# Fitting an antibody Fv to the strands and loops of a DUF6916 protein

This site on a DUF6916 domain-containing protein from Pseudomonadaceae posed a problem of mixed chemistry. Its strands placed valine and leucine beside charged side chains, while its loops interleaved methionine and proline with polar residues. A binder had to cover the greasy parts without burying polar groups unpaired.

Target sequence: MLNLISAEHFLQLQGQVCEFAADTGETLLLRVDSVNLKPNARMPSASAETRVPFSVGLTAMQPTRFMDGSCTVELPQLGRVSQLMVLREAALDRDPTQHYFQILFN

Starting Fv: VH: QVQLVESGAEVKKPGSSVKVSCKASGGSLRLHFVSWVRQAPGRGLEWMGRFFPQLGKANYAQNFPGRVTITADKSTSTVYMELRSLTSDDTAVYYCARTEYADSFGVWGQGTMVTVSS VL: AIRMTQSPSTLSASVGDRVTITCRASQTDDSFIAWYQQKPGKAPKLLIYDATNLLSGVPSRFSGSGSGTEFTLTISSLQPDDFATYYCQQFDSSGIWTFGQGTRLEIK

A model of the two together, with the target as the first chain:
Amino acid sequence: MLNLISAEHFLQLQGQVCEFAADTGETLLLRVDSVNLKPNARMPSASAETRVPFSVGLTAMQPTRFMDGSCTVELPQLGRVSQLMVLREAALDRDPTQHYFQILFN
Amino acid sequence: QVQLVESGAEVKKPGSSVKVSCKASGGSLRLHFVSWVRQAPGRGLEWMGRFFPQLGKANYAQNFPGRVTITADKSTSTVYMELRSLTSDDTAVYYCARTEYADSFGVWGQGTMVTVSS
Amino acid sequence: AIRMTQSPSTLSASVGDRVTITCRASQTDDSFIAWYQQKPGKAPKLLIYDATNLLSGVPSRFSGSGSGTEFTLTISSLQPDDFATYYCQQFDSSGIWTFGQGTRLEIK
Repeated sequence: MLNLISAEHFLQLQGQVCEFAADTGETLLLRVDSVNLKPNARMPSASAETRVPFSVGLTAMQPTRFMDGSCTVELPQLGRVSQLMVLREAALDRDPTQHYFQILFN
Repeated sequence: QVQLVESGAEVKKPGSSVKVSCKASGGSLRLHFVSWVRQAPGRGLEWMGRFFPQLGKANYAQNFPGRVTITADKSTSTVYMELRSLTSDDTAVYYCARTEYADSFGVWGQGTMVTVSS
Repeated sequence: AIRMTQSPSTLSASVGDRVTITCRASQTDDSFIAWYQQKPGKAPKLLIYDATNLLSGVPSRFSGSGSGTEFTLTISSLQPDDFATYYCQQFDSSGIWTFGQGTRLEIK
């Protein structure tokens, strides 16, 4: 299932809030803000059929102490997808009042 | 720059219902929690419930069992709060508020006075 | 249900004084605390979010502190414009918001 996920599945959701169900029982309301392709991160042995690496940037719509964990979300065409590792990240130069997360796909 | 404008004051009889509107200008309510908070004359603030327009999801305070419904219009520019089975204890100013910061209400409506009297 | 208890209920002070308002939660698993100022006939105005973060445009004489179950709002040098009622507020991760009962600050 996870190997079937591409950047296009998240690009269709850009600007929308999705429900991420954490395995701990917490529901995270996260807006899909960015999808960043990372073609230079491909392994040297990767075939042309290997997914282009990418990251998904997410912003929480309410406060949370969630740091990182496995989540389930509804994706277009794929339905419910489990075992997505959602990781908290620092605001850096962004609005410091918001809570930021990412998902990495190799 | 976002402003919330509420509907005008209302006088209601006990047993009736009231529906207060909250319209956003200079911004949107679609991707924000919108809450309703009331304040009886000379009293403190009381959170009533919240609504997230894009998802159509609500949470309500336990103090209003089955009496409050929060909705939004199709454009998601206006949120409504309906309070049913009114009593004189429901006389209060009703505020809408939009979440701007992770844990807090940064934008408030001007308040709507609802008076319940026979 | 979480209860938020503020103290004192009423506080009288002079311009230039340092004042402290305390808010206690009966129980909490998080520290998402906000502070609001409300003047008569007006909507509340946010001062501080997440216990310690001063909202842009709020005077630096306001500060927030605390963790766990006890939180404070401090005004380091009281000004005439600070006459108001102050509320603390907690967000519960289950989606519930709870206000303290308020502290009325009177200027002598």

All structures and outcomes here were computed from predicted complexes, not measured. Binder residues carry H: or L: for the heavy or light chain, and target residues have no prefix. Numbering is sequential along each chain.

The starting Fv was the first baseline, meaning the best design so far. Mutations were carried forward only where stated.

## The strand face and the loop around P63

Trial 1 combined H:F52→W/L:F91→S/L:S93→Q. H:F52 lay against V17 and M61, L:F91 covered Q62 and P63, and L:S93 grazed Q62. Predicted affinity fell sharply, and the Fv could not be placed reliably. A bulky indole may have crowded one patch, or serine may have left the other uncovered.

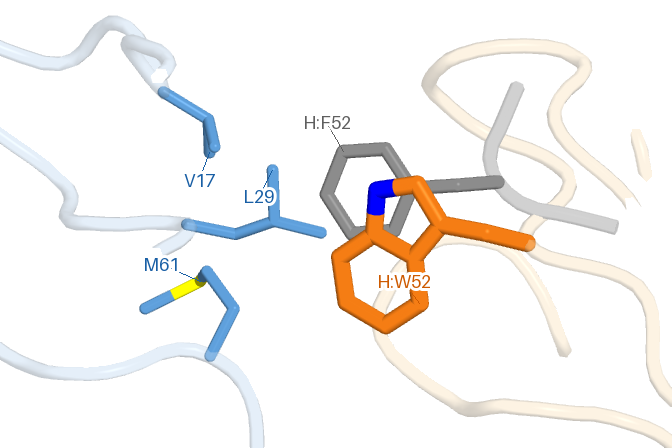
H:F52→W is shown with the old side chain in gray, the new one in orange, and target residues V17, L29 and M61 in blue. Each close-up shows one of several predicted models, with close polar atoms joined by dashes; only those that persist from model to model count as bonds in the text.

In trial 2, H:K57→N/L:F32→Q replaced a lysine salt-bridged to E19 and a ring resting against P63, T64, R65 and H99. The calculation strongly disfavored the pair and gave no dependable binding geometry. Neutral amides supply neither a charge nor an aromatic face, so either loss could have been responsible.

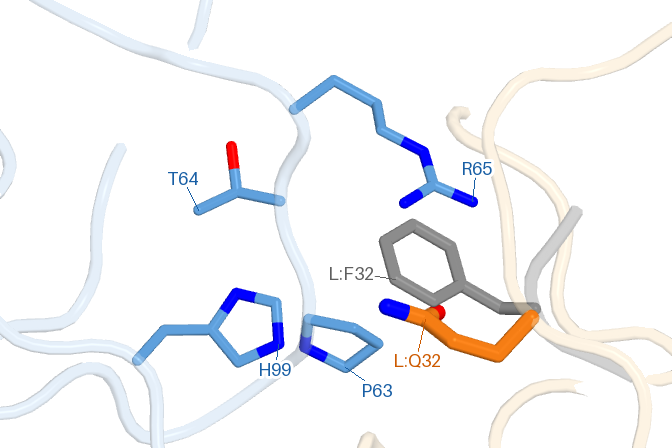
L:F32→Q is overlaid on the earlier pose beside P63, T64, R65 and H99.

Trial 3 made H:A102→W/H:D103→G/L:A51→E. Both heavy-chain residues touched P63, whereas L:A51 had no consistent contact. Predicted affinity was essentially unchanged, and the baseline stayed. H:W102 met T97, H:G103 only brushed P63, and L:E51 skimmed R65. H:Y101 moved from T97 to M61 and Q98, while H:F33 left M61. Gains and losses may have cancelled.

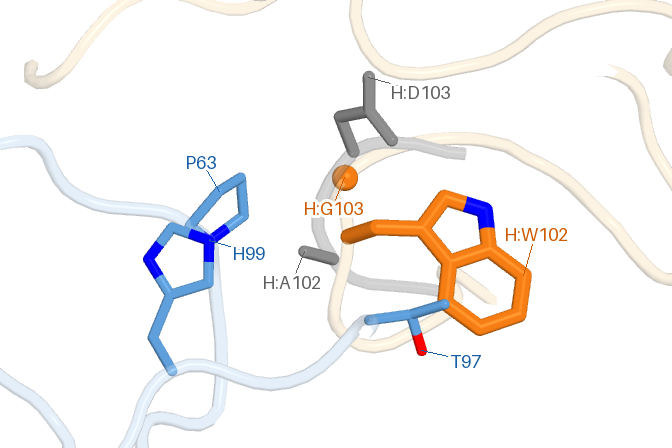
H:A102→W/H:D103→G is shown with P63, T97 and H99.

Trial 4 introduced H:F33→L/H:L55→I/L:F91→Y. H:F33 spanned L29, M61 and Q62, H:L55 touched L29, and L:F91 covered Q62 and P63. The set was predicted to impair binding severely, leaving the Fv's placement uncertain. Even conservative mutations alter ring area, branching or polarity, which closely fitted surfaces may not tolerate.

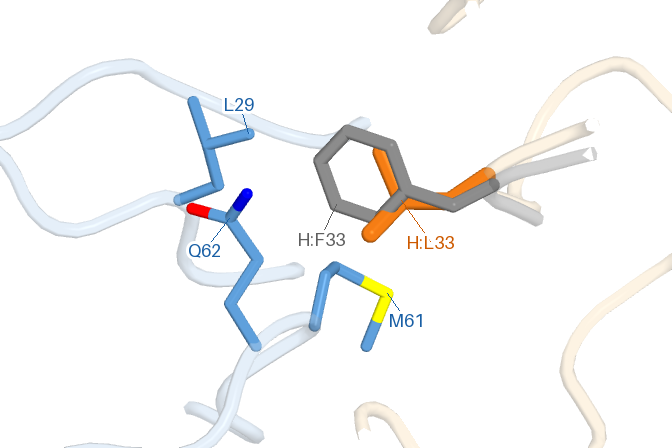
H:F33→L is shown with L29, M61 and Q62.

## Around Q62 and the CDR3 loops

Trial 5, H:R50→L/H:A102→Q/H:D103→M, changed an arginine hydrogen-bonded to Q62 and the CDR-H3 residues against P63. Predicted affinity dropped steeply, and no trustworthy complex emerged. Leucine's side chain cannot donate a hydrogen bond, a plausible cause, though the CDR-H3 mutations may have contributed.

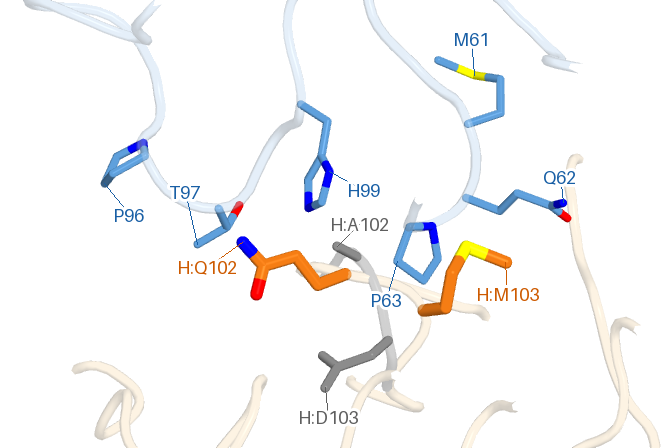
H:A102→Q/H:D103→M is overlaid on the earlier pose with M61, Q62, P63, P96, T97 and H99.

Trial 6 made H:A102→W/H:D103→G/L:G95→N, changing the same neighbors of P63 and a CDR-L3 glycine with no lasting contact. The calculation favored it, and it became the baseline. L:N95 hydrogen-bonded to Q62, H:F52 reached L29, and the heavy-chain rearrangement of trial 3 recurred, including H:W102 against T97. Those two trials differed only in the light chain, suggesting that asparagine's amide was a useful partner for the glutamine. However, L:A51→E could also have masked a heavy-chain benefit earlier.

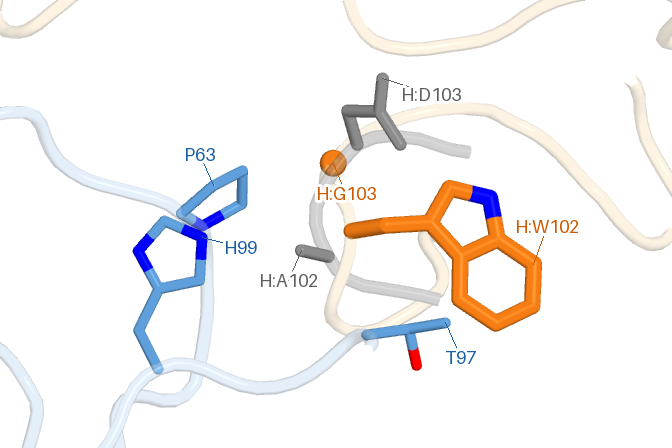
H:A102→W/H:D103→G is shown in this variant with P63, T97 and H99.

## The CDR1 loops and their neighbors

In trial 7, L:F32→S/L:S93→E replaced the ring against P63, T64 and R65 and a serine that now touched E26. It was heavily disfavored by the calculation, with no well-defined pose. As in trial 2, losing the ring may have uncovered the loop, but glutamate near E26 could also have been repelled.

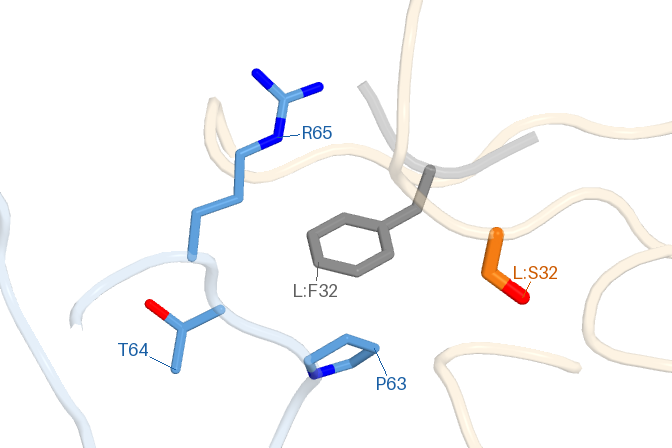
L:F32→S is shown with P63, T64 and R65.

Trial 8 paired H:L31→I/L:Y49→F. The leucine lightly touched G15, V17, R31 and M61, and the framework tyrosine lay against T97. Predicted affinity rose, and both mutations joined the baseline. H:I31 settled against V17, while L:F49 kept the T97 contact without a hydroxyl. New hydrogen bonds linked H:R30 to the G15 backbone and H:Y101 to R31. Isoleucine, which branches nearer the backbone, may have seated CDR-H1 better, although neither mutation was tested alone.

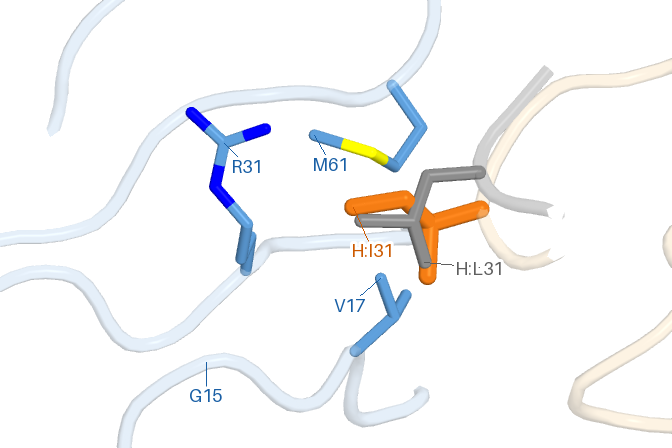
H:L31→I is shown with target residues G15, V17, R31 and M61.

Trial 9, L:D29→T/L:T52→S, altered residues with no persistent target contact. It was predicted to impair binding. Neither replacement engaged the target, so the contacts did not explain the result.

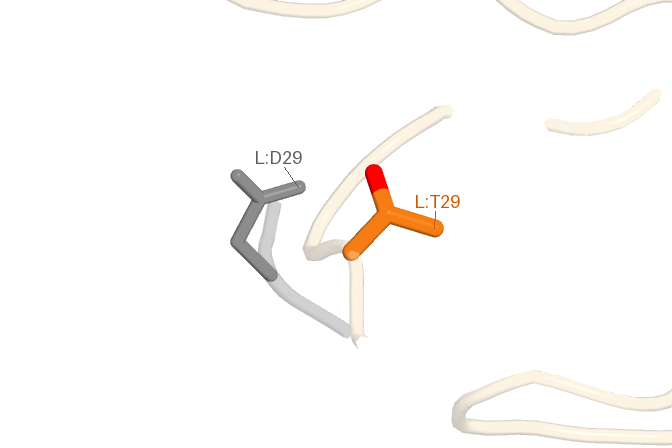
L:D29→T is shown with no target residue near enough to draw.

## The heavy chain around M61

Trial 10 combined H:F33→L/H:R50→N/H:F52→N. H:F33 touched L29 and Q62, H:R50 hydrogen-bonded to Q62, and H:F52 covered V17, L29 and M61. Predicted affinity fell far below the baseline, and the binding mode was unresolved. The smaller side chains probably gave up both hydrophobic coverage and the reach to Q62.

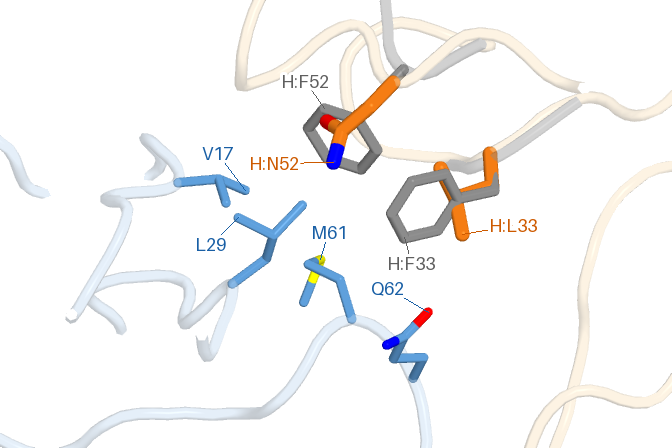
H:F33→L/H:F52→N is overlaid on the earlier pose with V17, L29, M61 and Q62.

Trial 11 made H:R30→D/H:I31→V/H:Y101→K. The arginine bonded to the G15 backbone, the isoleucine touched V17, and the tyrosine hydrogen-bonded to R31 while contacting M61 and Q98. The calculation disfavored the set. H:V31 kept V17, but H:D30 lost the backbone bond. H:K101 still reached M61 and Q98, yet brought positive charge close to R31. Elsewhere, H:W102 left T97, L:F91 left Q62, and L:S93 met E26. Repulsion and lost hydrogen bonds were both plausible costs.

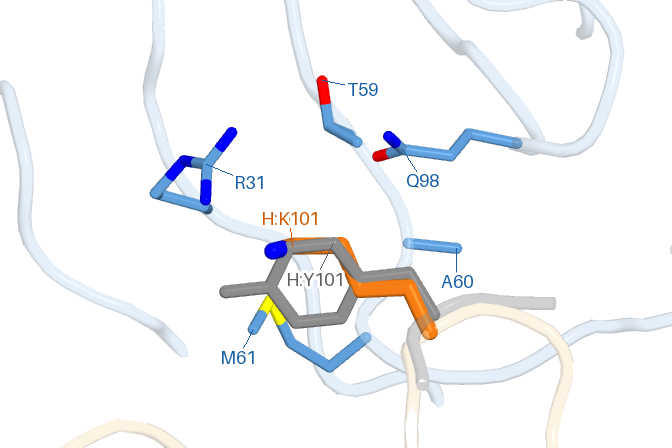
H:Y101→K is shown with R31, T59, A60, M61 and Q98.

## Between T97 and Q62

Trial 12, H:W102→A/L:N95→G, restored the starting residues at positions that touched T97 and hydrogen-bonded to Q62, respectively. Predicted affinity fell markedly. Alanine only grazed P63 and T97, glycine made no stable contact, and H:Y101 lost its hold on R31 and M61. The tryptophan may have helped position that tyrosine, but its contribution could not be separated from the asparagine's.

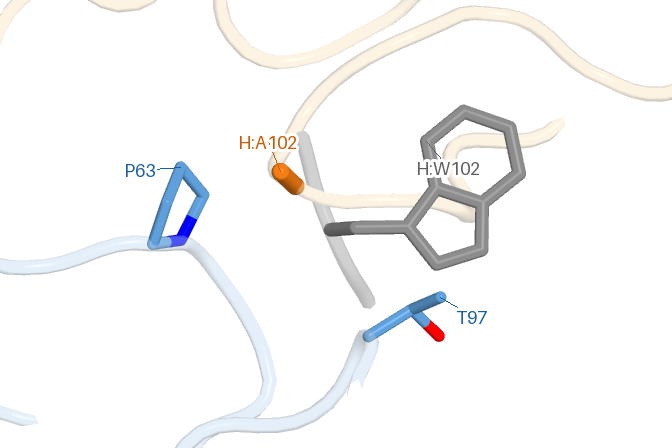
H:W102→A is shown with P63 and T97.

Trial 13 introduced H:T99→D/L:D29→T/L:W97→Y. Of the old residues, only L:W97 reached the target, brushing Q62. The combination was predicted to improve binding and became the baseline. None of the new side chains made a consistent contact. Instead, H:W102 gained a hydrogen bond to T97 and H:K57 met L29, while H:F33 left Q62 and H:Y101 lost its bond to R31. The benefit was presumably indirect. L:D29→T had also appeared in the disfavored trial 9, a reminder that a group's outcome need not describe each member.

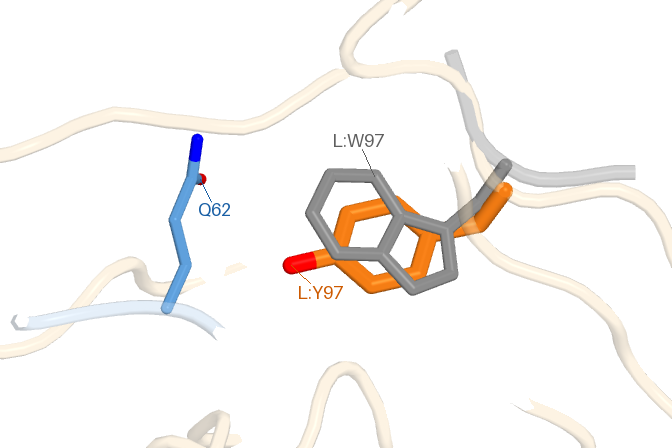
L:W97→Y is shown with Q62.

## CDR-H2 and the aromatic contacts

Trial 14 made H:R30→L/H:Q54→L/H:K57→R. H:R30 bonded to the G15 backbone, H:Q54 lay against V17 and bonded to its backbone, and H:K57 paired with E19 while touching L29. The calculation strongly disfavored this variant and could not settle on a pose. Arginine preserved the positive charge, so the leucines' inability to bond to the strand was a likely cause, though arginine's different shape may have mattered too.

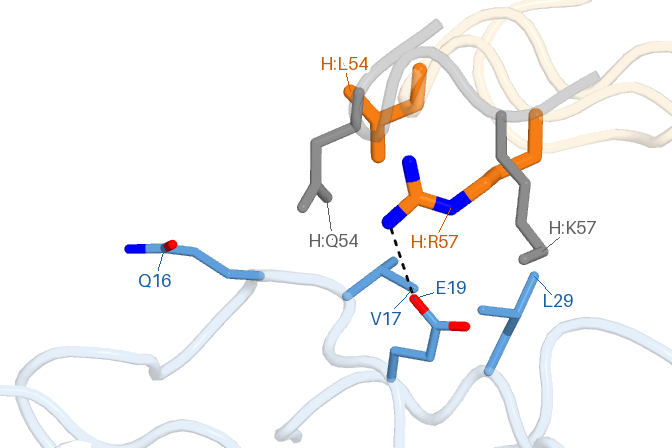
H:Q54→L/H:K57→R is shown with Q16, V17, E19 and L29.

In trial 15, H:F52→Y/L:D30→P/L:F91→D changed the ring over V17 and M61, an aspartate grazing R65, and the ring over Q62 and P63. Predicted affinity plunged, with no credible geometry to inspect. Burying a hydroxyl or carboxylate could have been costly, and proline might have distorted CDR-L1.

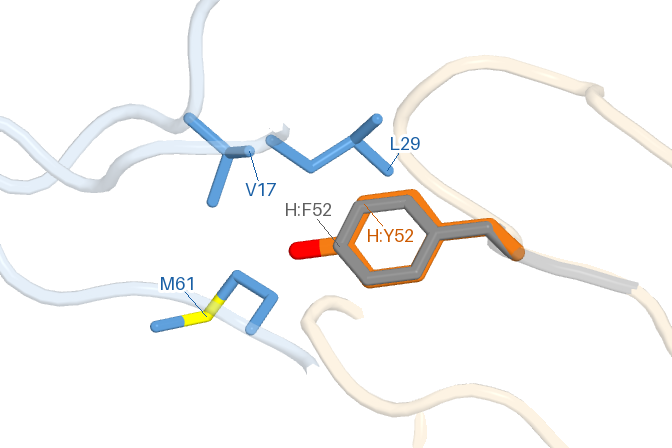
H:F52→Y is overlaid on the earlier pose with V17, L29 and M61.

Trial 16 combined H:W102→A/L:F91→Y/L:Y97→T. The tryptophan touched and hydrogen-bonded to T97, L:F91 covered Q62 and P63, and L:Y97 had no regular contact. The set was predicted to impair binding greatly. H:A102 met Q62 and P63 instead of T97, and H:Y101 left M61. L:Y91 kept the ring's contacts and hydrogen-bonded to Q62, which also regained H:F33 but lost its bond to H:R50. The new hydrogen bond may simply have displaced an old one, leaving the missing indole uncompensated.

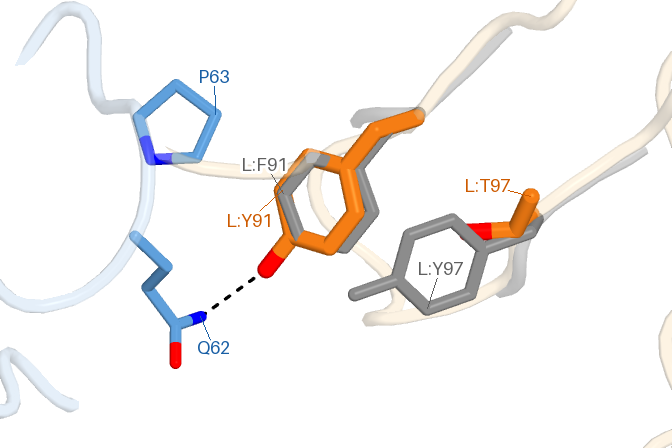
L:F91→Y/L:Y97→T is shown with Q62 and P63.

Trial 17 made H:F33→W/H:F52→Y/L:N53→Q. H:F33 rested against L29, H:F52 covered V17 and M61, and L:N53 skimmed T97. The calculation disfavored it by a wide margin and left the complex poorly defined. Larger, more polar rings may have fitted the hydrophobic patch badly.

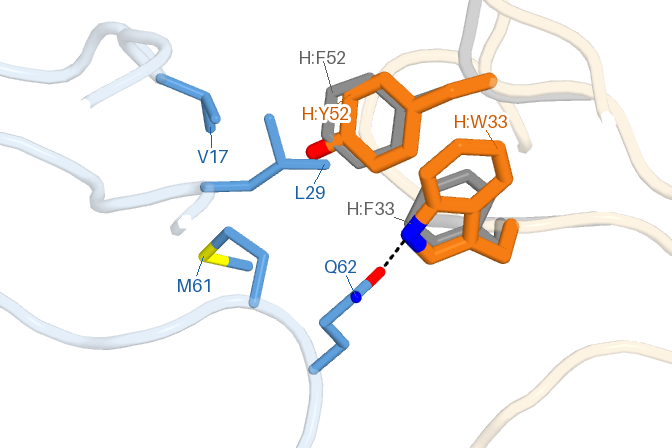
H:F33→W/H:F52→Y is shown with V17, L29, M61 and Q62.

## The whole interface

The best design came from trial 13, with a confidently modelled interface and predicted binding far better than the start. It carried H:L31→I/H:T99→D/H:A102→W/H:D103→G and L:D29→T/L:Y49→F/L:G95→N/L:W97→Y.

Final Fv: VH: QVQLVESGAEVKKPGSSVKVSCKASGGSLRIHFVSWVRQAPGRGLEWMGRFFPQLGKANYAQNFPGRVTITADKSTSTVYMELRSLTSDDTAVYYCARDEYWGSFGVWGQGTMVTVSS VL: AIRMTQSPSTLSASVGDRVTITCRASQTTDSFIAWYQQKPGKAPKLLIFDATNLLSGVPSRFSGSGSGTEFTLTISSLQPDDFATYYCQQFDSSNIYTFGQGTRLEIK

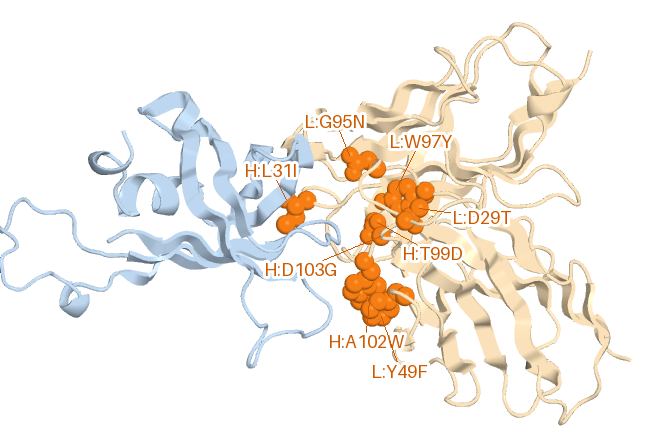
The final complex is shown with the target in pale blue, the binder in pale orange, and side chains that differ from the start as orange spheres.

Because mutations always came in groups, preferences at single positions remained inferences. On the strand side, the predictions favored hydrophobic cover for V17, L29 and neighboring M61, supplied by aromatic H:F33 and H:F52 and aliphatic H:I31 and H:L55. Polar partners bordered that patch, with H:R30 and H:Q54 bonding to target backbone and positive H:K57 pairing with E19.

On the loops, the predictions favored phenyl rings at L:F32 and L:F91 around P63, hydrogen bonds from H:R50 and L:N95 to Q62, and aromatic H:Y101 against M61. T97 was met by L:F49 and by H:W102, which offered both a broad surface and a hydrogen bond.

The combinations to avoid, as modelled, were those that replaced any of the four original interface phenylalanines, even with another aromatic, removed the polar partners, shrank H:W102 to alanine, or put positive charge beside R31.